The target was a DUF3291 domain-containing protein from Chloroflexota.

Target sequence: MVQSVELYEPKPRIHVVTFFSLKRFTQTLAFMGLNMKIYKFARLQPGYYAGGIRGKWWNKQFYTYTVWEDRDAMLAFVNSEPHKKAIHRIMEFAGTGSCFSEFVSDSPPDWEVAETQLLKPTKYFVPSGIGDRRYR

Starting nanobody (VHH) sequence: QVQLQESGGGLVQAGGSLRLSCAASGSITDFDAMGWYRQAPGKQRELVAAIIDDDDTDYANSVKGRFTISRDNAANTVYLQMNSLKPEDTAVYYCNVREEGGDFRHKRYWGQGTQVTVSS

A model of the two together, with the target as the first chain:
């Protein structure tokens, strides 16, 4: 083991951006703790490449971005015990408009890209009735 | 810059025990996630044990109840206590750590590993 810093390697990888709009402000600390725990376990998963989290706690809005070497690595995490246990609890907090976007990219992750991708999400956890106004 | 050195492997009879150590050149209090991994010949590297923060742990089903991951911040070391070893535990064992904070970090550190061989 030799290096602690390296340039981002351009290569097609699986990017997943998850967005949660919480039902109530009183859920914020519980959600943040659980979401951070899941994120920390994801970082240890073989095939994890990069990721980040961002919170707009004043709006009850939280984002998680993960980058995986391939789809098999991403699915191995999704099927792992830490994720399976956490997903049941995290969905209790999900309010209207909560969703995720999955896409292939060879570029470094970028929060502006994340927000753009979430305008056309892969799937809603809780459907929005009149489109997603958080980006308007 | 962080350097990791695994040690404590060796040859042991089935049913025996080993304790692996992972010494860090930097302070392990700068890391919020640490894991032990293993790779047997012809197989993919798998996460065996994980510790988040000081005490939140998870284990592969094949080692639950037999292996324990821990950290000693004063000794700047992460441990894997392996009890009731079986021949299928034979592998090269690696540790890895993830730094606290910072968006979009993508470097993962891998050392040479330490060989564990469990004979029948």
């Amino acid at each position: 083991m030799v290096q602690s810093v390296e340039l981002y390697e351009p290569k097609p990888r699986i990017h997943v951006v998850t967005f949660f709009s919480l039902k109530r402000f009183t859920q914020t600390l519980a959600f943040m703790g659980l979401n951070m725990k899941i994120y920390k376990f994801a970082r240890l998963q073989p095939g994890y490449y990069a990721g980040g989290i961002r919170g707009k706690w004043w709006n009850k809005q939280f984002y998680t971005y993960t980058v995986w070497e391939d789809r098999d690595a991403m699915l191995a995490f999704v099927n792992s015990e830490p994720h399976k246990k956490a997903i049941h609890r995290i969905m209790e907090f999900a309010g209207t408009g909560s969703c995720f976007s999955e896409f292939v990219s060879d570029s470094p992750p970028d929060w502006e890209v994340a927000e753009t991708q979430l305008l056309k999400p892969t799937k809603y956890f809780v459907p929005s009735g009149i489109g997603d106004r958080r980006y308007r | 810059q962080v350097q990791l050195q695994e040690s404590g492997g060796g040859l042991v009879q089935a049913g025996g025990s080993l304790r692996l150590s992972c010494a860090a050149s930097g302070s392990i209090t700068d890391f919020d996630a640490m894991g032990w991994y293993r790779q047997a010949p012809g197989k993919q590297r798998e996460l065996v044990a994980a510790i988040i923060d000081d005490d939140d742990t998870d284990y592969a089903n094949s080692v639950k109840g037999r292996f324990t991951i821990s950290r000693d911040n004063a000794a700047n070391t992460v441990y894997l206590q392996m009890n009731s070893l079986k021949p299928e535990d034979t592998a090269v064992y690696y540790c890895n750590v993830r730094e606290e904070g910072g968006d979009f970090r993508h470097k993962r550190y891998w050392g040479q590993g330490t060989q564990v061989t469990v004979s029948s």

All structures and binding outcomes here are computed predictions, and none was tested by experiment.

## Trial 1: I52D and R108K

With I52D in CDR2 and R108K in CDR3, the nanobody was predicted to bind far more weakly than the starting design, which remained the reference, the best design so far and the basis for the next swaps. Binder I52 had rested against target K40 and F41, while binder R108 had hydrogen-bonded to the backbone of target Q45. The variant could not be placed reliably on the target. A charge beside the F41 ring may have been costly, but the effects of the two swaps could not be separated.

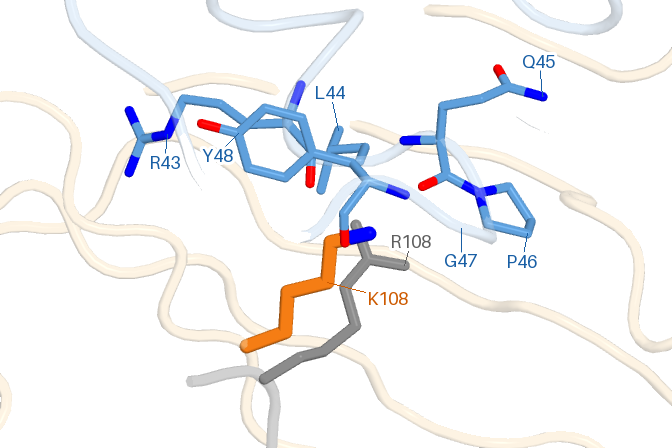
R108K overlaid on the reference pose near target Q45 and Y48, with the old side chain gray, the new one orange and target residues blue. Here and below, any dashes link polar atoms that lie close in one sampled model; only those that persist from model to model count as bonds in the text.

## Trial 2: I52W and F104W

Pairing I52W in CDR2 with F104W in CDR3 left computed binding about level, and neither swap was kept. In a shifted pose, binder W52 still met target K40 but traded F41 for R43 and L44. Binder W104 preserved the phenylalanine's backbone hydrogen bond to target G51 and its contacts with G52, Y65, P109 and W111. It also reached target D110 and hydrogen-bonded to the P109 backbone. Both sites apparently accommodated a larger ring, without net benefit.

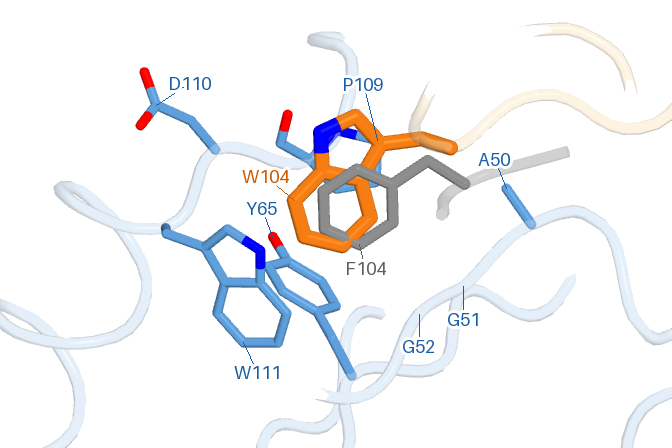
F104W among target G51, Y65, P109 and W111.

## Trial 3: A33S

The CDR1 swap A33S made a poorer predicted binder than the reference. The alanine's methyl group had touched target L44, and with serine no dependable pose emerged. A hydroxyl gives up water when buried, and a leucine side chain offers no hydrogen bond in return, which may explain the decline.

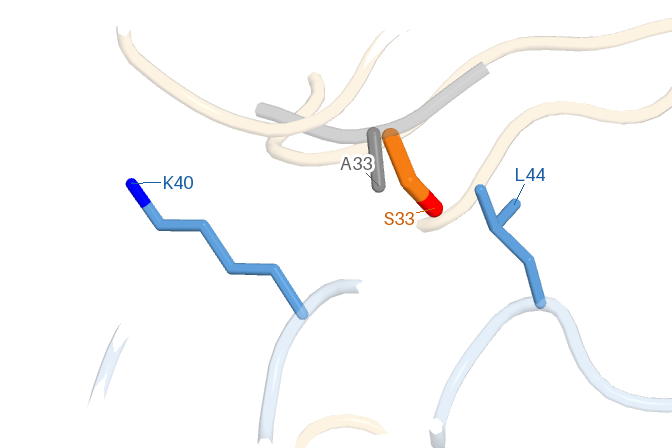
A33S overlaid on the reference pose beside target K40 and L44.

## Trial 4: H106I

H106I, in CDR3, was strongly disfavored by the calculation. The histidine had hydrogen-bonded to the backbone of target E6 and L7 and lain against E6, Y8, Y49 and A50. An isoleucine side chain cannot form such bonds, and perhaps nothing in this version of the loop made up for them. The variant's placement was too uncertain to check that idea.

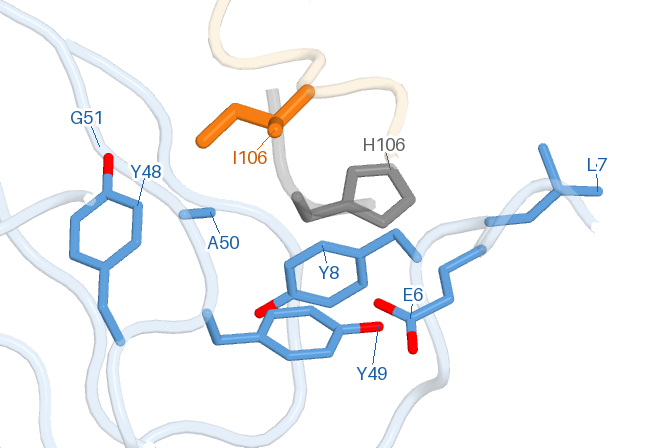
H106I beside target E6, L7, Y8 and Y49.

## Trial 5: G101V

Computed binding went down sharply with G101V in CDR3, so the reference stood. Binder G101 had no consistent contact with the target, yet the variant lacked a reliable pose. Contacts did not explain this result. Glycine allows backbone angles that branched valine resists, so the loop may have needed it to turn.

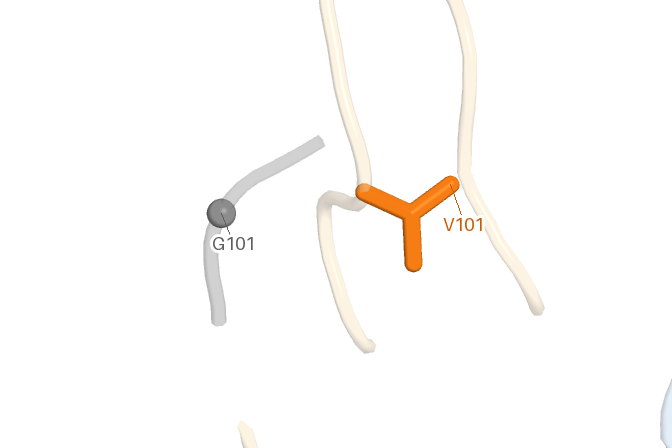
G101V overlaid on the reference pose, with no target residue near enough to draw.

## Trial 6: I52D and R108D

Combining I52D in CDR2 with R108D in CDR3 gave a far poorer predicted binder. Acidic groups replaced both the hydrocarbon next to target K40 and F41 and the arginine bonded to the backbone of target Q45, and no trustworthy pose resulted. Sharing I52D with trial 1 made that swap a suspect, although both trials also removed binder R108.

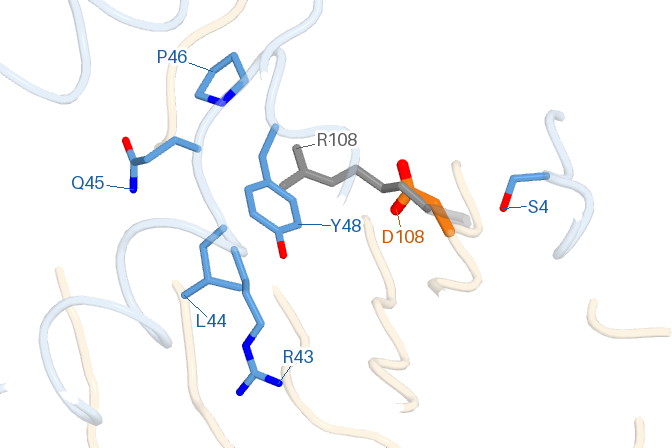
R108D near target R43, Q45 and Y48.

## Trial 7: H106I and K107A

With the adjacent CDR3 swaps H106I and K107A, the nanobody was predicted to bind far more tightly, and it became the reference. Binder I106 gave up the histidine's hydrogen bonds but stayed against target Y8 and Y49. Binder K107 had lain along target Q3, S4 and V5, whereas A107 met Y48 and formed a backbone-to-backbone hydrogen bond with Y49. Nearby, binder D103 gained a hydrogen bond to the backbone of target I53, and binder F104 reached target D110.

Only K107A distinguished this variant from trial 4, so it accounted for the turnaround when isoleucine occupied position 106. Removing the long lysine plausibly let the loop settle along the target's strand. K107A was never tried alone, leaving open whether I106 helped or was merely tolerated.

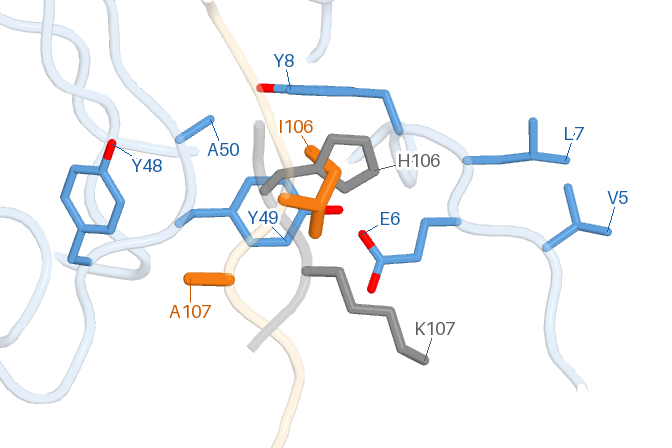
H106I and K107A beside target Y8, Y48 and Y49.

## Trial 8: I52D and I106R

The calculation strongly disfavored adding I52D in CDR2 and I106R in CDR3 to the new reference. Both isoleucines had faced aromatic rings, binder I52 at target F41 and binder I106 at target Y8 and Y49. The variant had no convincing placement. Either new charge could have disrupted a largely nonpolar contact, so neither could take the blame alone.

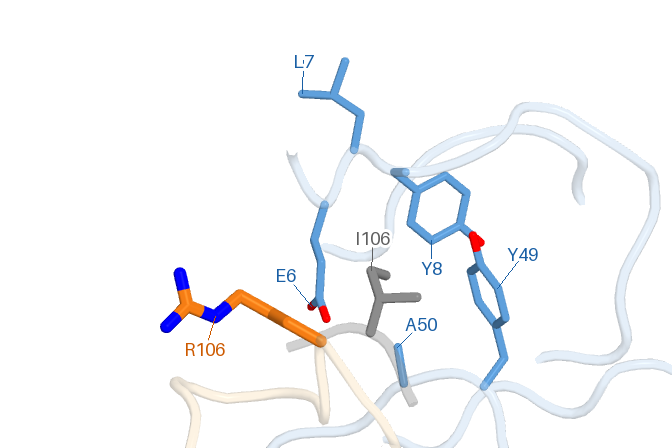
I106R overlaid on the reference pose near target E6, Y8 and Y49.

## Trial 9: G101V

G101V, now in the CDR3 carrying I106 and A107, was predicted to bind much more weakly than the reference. As before, the glycine had no lasting target contact and the valine variant could not be positioned with confidence. The same result in two versions of the loop strengthened the inference that binder G101 mattered for loop shape.

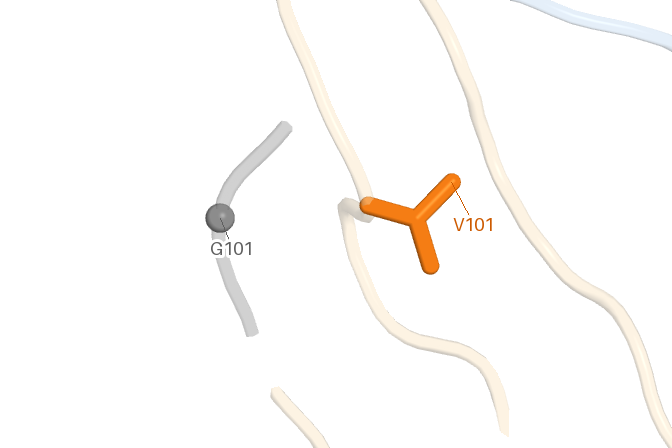
G101V superimposed on the reference pose, with no target residue within drawing range.

## Trial 10: D58Y

Computed binding went up with the CDR2 swap D58Y, which joined H106I and K107A in the reference. The aspartate had only grazed target F41 and P82, while the tyrosine made fuller contact with both, although binder A50 lost touch with F41. A broad aromatic ring probably suited these nonpolar rings better than a short, strongly hydrated carboxylate did.

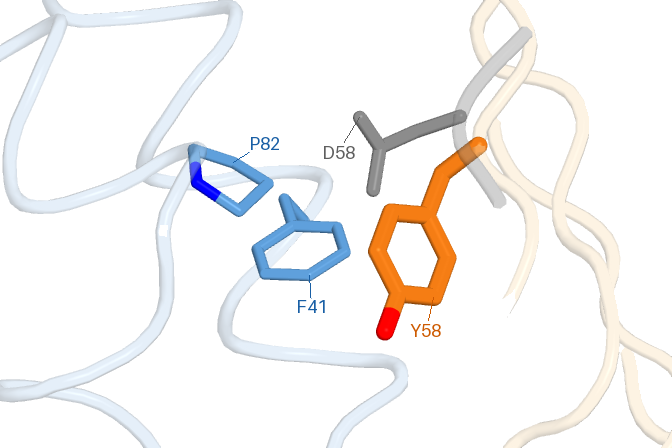
D58Y next to target F41 and P82.

## Trial 11: I52E

On its own, I52E in CDR2 produced a far poorer predicted binder. The isoleucine had sat against target K40 and F41, but the glutamate left F41 and only brushed K40 and L44. The pose moved, separating binder D32 from its close contact with target K40 and binder A33 from target L44. Despite the nearby lysine, this site seemed to call for nonpolar bulk, consistent with the I52D variants.

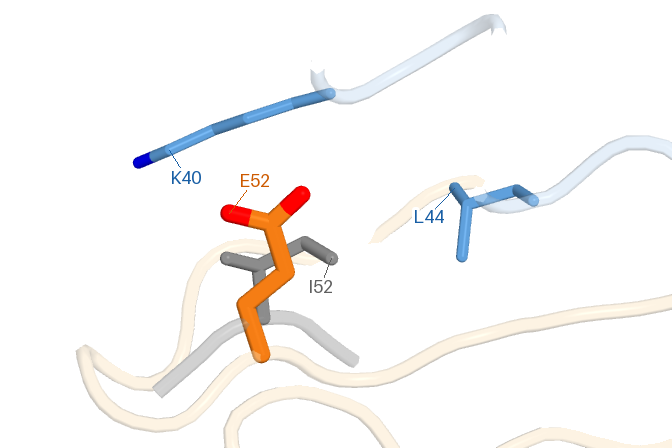
I52E near target K40 and L44, with the earlier binder overlaid on the new pose.

## Trial 12: M34W and F104V

M34W in CDR1 together with F104V in CDR3 sent computed binding steeply down. Binder position 34 only skimmed target L44 before and after. Binder V104, however, retained just target P109 from the phenylalanine's broad set of partners and lost the backbone hydrogen bond to G51. The pose shifted, and binder I106 parted from target Y49. These changes pointed toward the missing ring, though a bulky tryptophan could also have disturbed the nanobody's own core.

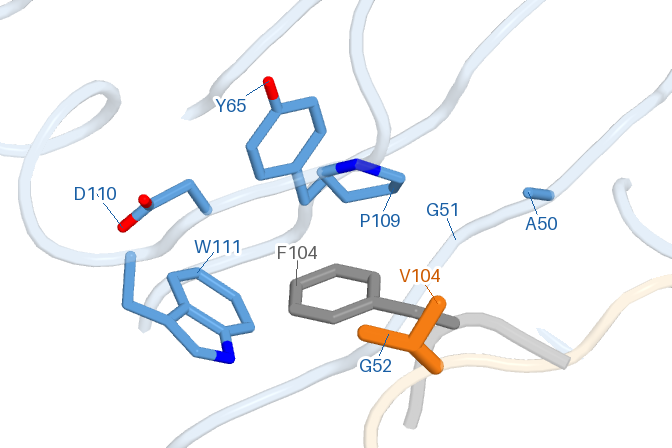
F104V among target G51, Y65, P109 and W111.

## Trial 13: D32Y

The CDR1 swap D32Y was heavily disfavored by the calculation. The aspartate had formed salt bridges with K40 and R43 on a target helix. Tyrosine still touched K40 and hydrogen-bonded to R43, but it offered no negative charge, which was the likely cost. Binder A107 also lost contact with target Y48. The same exchange that had helped at binder position 58 thus hurt in these positively charged surroundings.

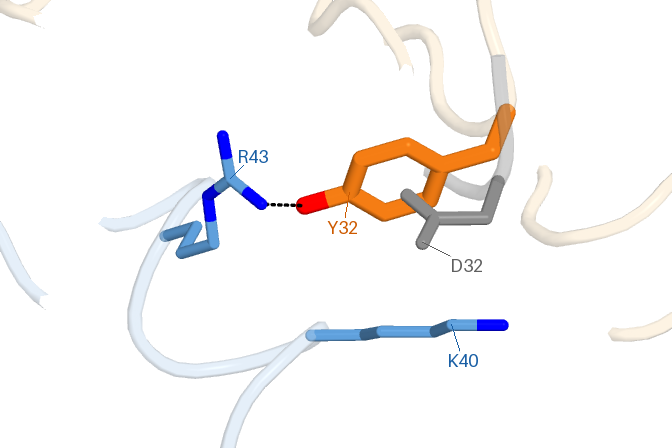
D32Y beside target K40 and R43.

## Trial 14: I52W

Tried alone, I52W in CDR2 left predicted binding essentially unchanged, and the reference kept its isoleucine. Tryptophan maintained the contacts with target K40 and F41 and extended to L44. Meanwhile, binder D32 and D56 no longer nestled against target K40 and K37, respectively. The added nonpolar surface may have been offset by these neighboring losses.

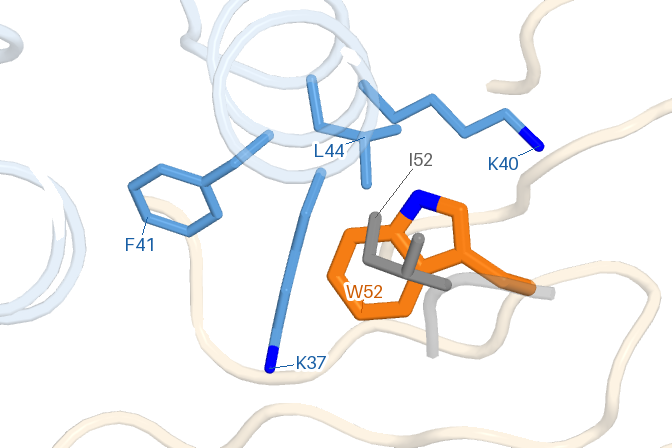
I52W among target K37, K40, F41 and L44.

## Trial 15: G35N

A much poorer predicted binder resulted from G35N in CDR1. The glycine had made only glancing contact with target L44, and the variant had no well-defined pose. So faint a contact explained little, but there may have been no room for a polar side chain between the nanobody's body and that leucine.

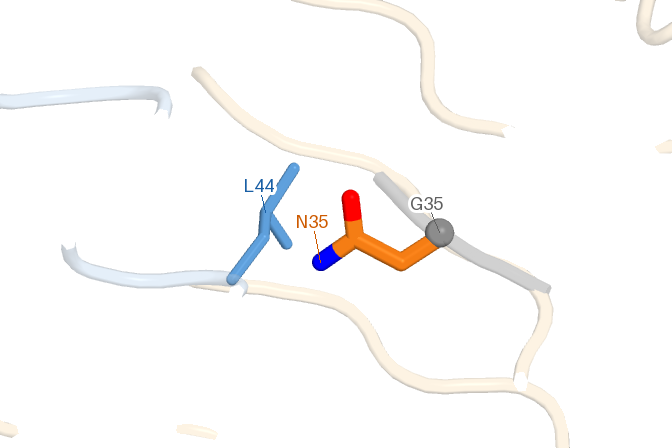
G35N overlaid on the reference pose near target L44.

## Trial 16: G102K and D103R

Carrying G102K and D103R in CDR3, the nanobody was predicted to bind far more weakly. Binder position 102 had no persistent target partner in either form. Binder D103 had touched target G52 and hydrogen-bonded to W111 and the I53 backbone, and arginine kept none of this as the pose moved. Arginine cannot replace a carboxylate as a hydrogen-bond acceptor, which offered one explanation. Losing a flexible glycine could also have contributed.

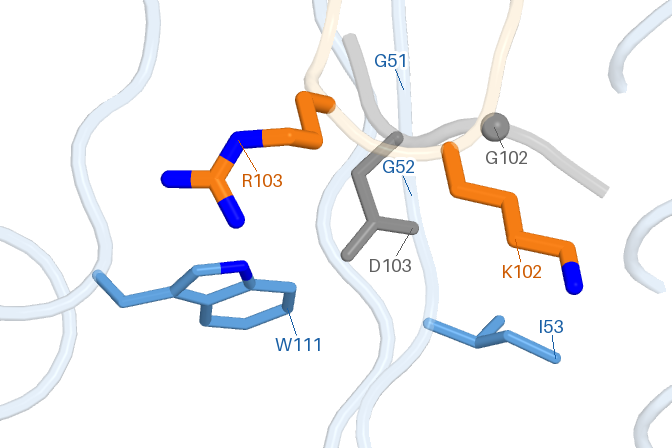
G102K and D103R near target G52, I53 and W111.

## Trial 17: F104L and I106L

The calculation strongly disfavored the CDR3 pair F104L and I106L. Binder L104 held the backbone hydrogen bond to target G51 and still met P109 and W111, but no longer reached G52, Y65 or D110. Binder L106 kept target Y8 and Y49 while losing E6, and binder D103 lost its bond to target I53. Shape apparently mattered beyond hydrophobicity, though each swap's share remained unknown.

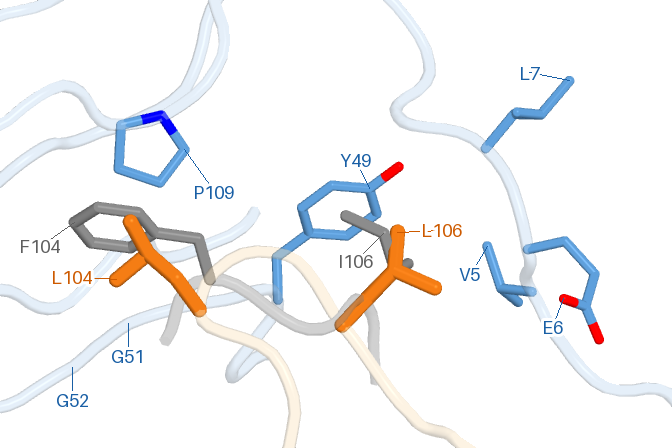
F104L and I106L beside target E6, Y49, G51 and P109.

## Trial 18: I52V

Computed binding dropped a long way with I52V in CDR2, leaving the reference in place. Just one carbon smaller, valine touched target K40 and L44 but not F41. The pose shifted, loosening binder D32, A33 and D56 from target K40, L44 and K37, respectively. Since tryptophan had been tolerated, the position seemed to need a nonpolar side chain with at least isoleucine's reach.

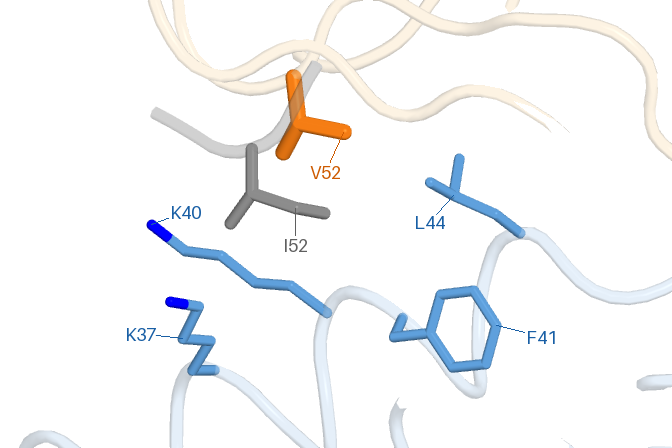
I52V among target K37, K40, F41 and L44.

## The final design

The best design overall came from trial 10 and carried D58Y, H106I and K107A. It was predicted to bind far more tightly than the starting nanobody, with a confidently modelled interface.

Final sequence: QVQLQESGGGLVQAGGSLRLSCAASGSITDFDAMGWYRQAPGKQRELVAAIIDDDDTYYANSVKGRFTISRDNAANTVYLQMNSLKPEDTAVYYCNVREEGGDFRIARYWGQGTQVTVSS

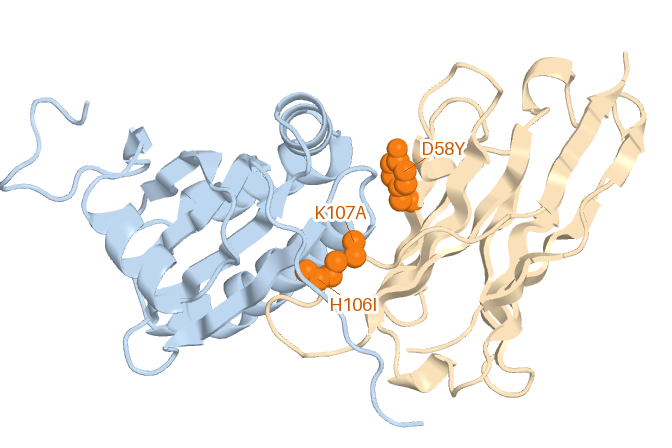
The final complex, with the target pale blue, the binder pale orange and the side chains changed from the start as orange spheres.

Around the target's helical residues K40, F41, R43 and L44, the predictions favored a mix of charge and nonpolar surface. That meant an acid at binder position 32 for target K40 and R43, alanine at 33 against L44, a sizable hydrophobic residue at 52, and an aromatic ring at 58 against F41 and P82.

Along the target strand from Y49 to I53, they favored a CDR3 that made backbone hydrogen bonds, with aspartate at 103, a large aromatic at 104, and isoleucine at 106 provided that a small alanine followed at 107. They argued against replacing binder G35 or G101 with larger residues, removing the charge at 32, or making position 52 acidic or smaller. Less certainly, because the swaps came in pairs, they also disfavored smaller aliphatic residues at 104 and positive charges at 102, 103 or 106.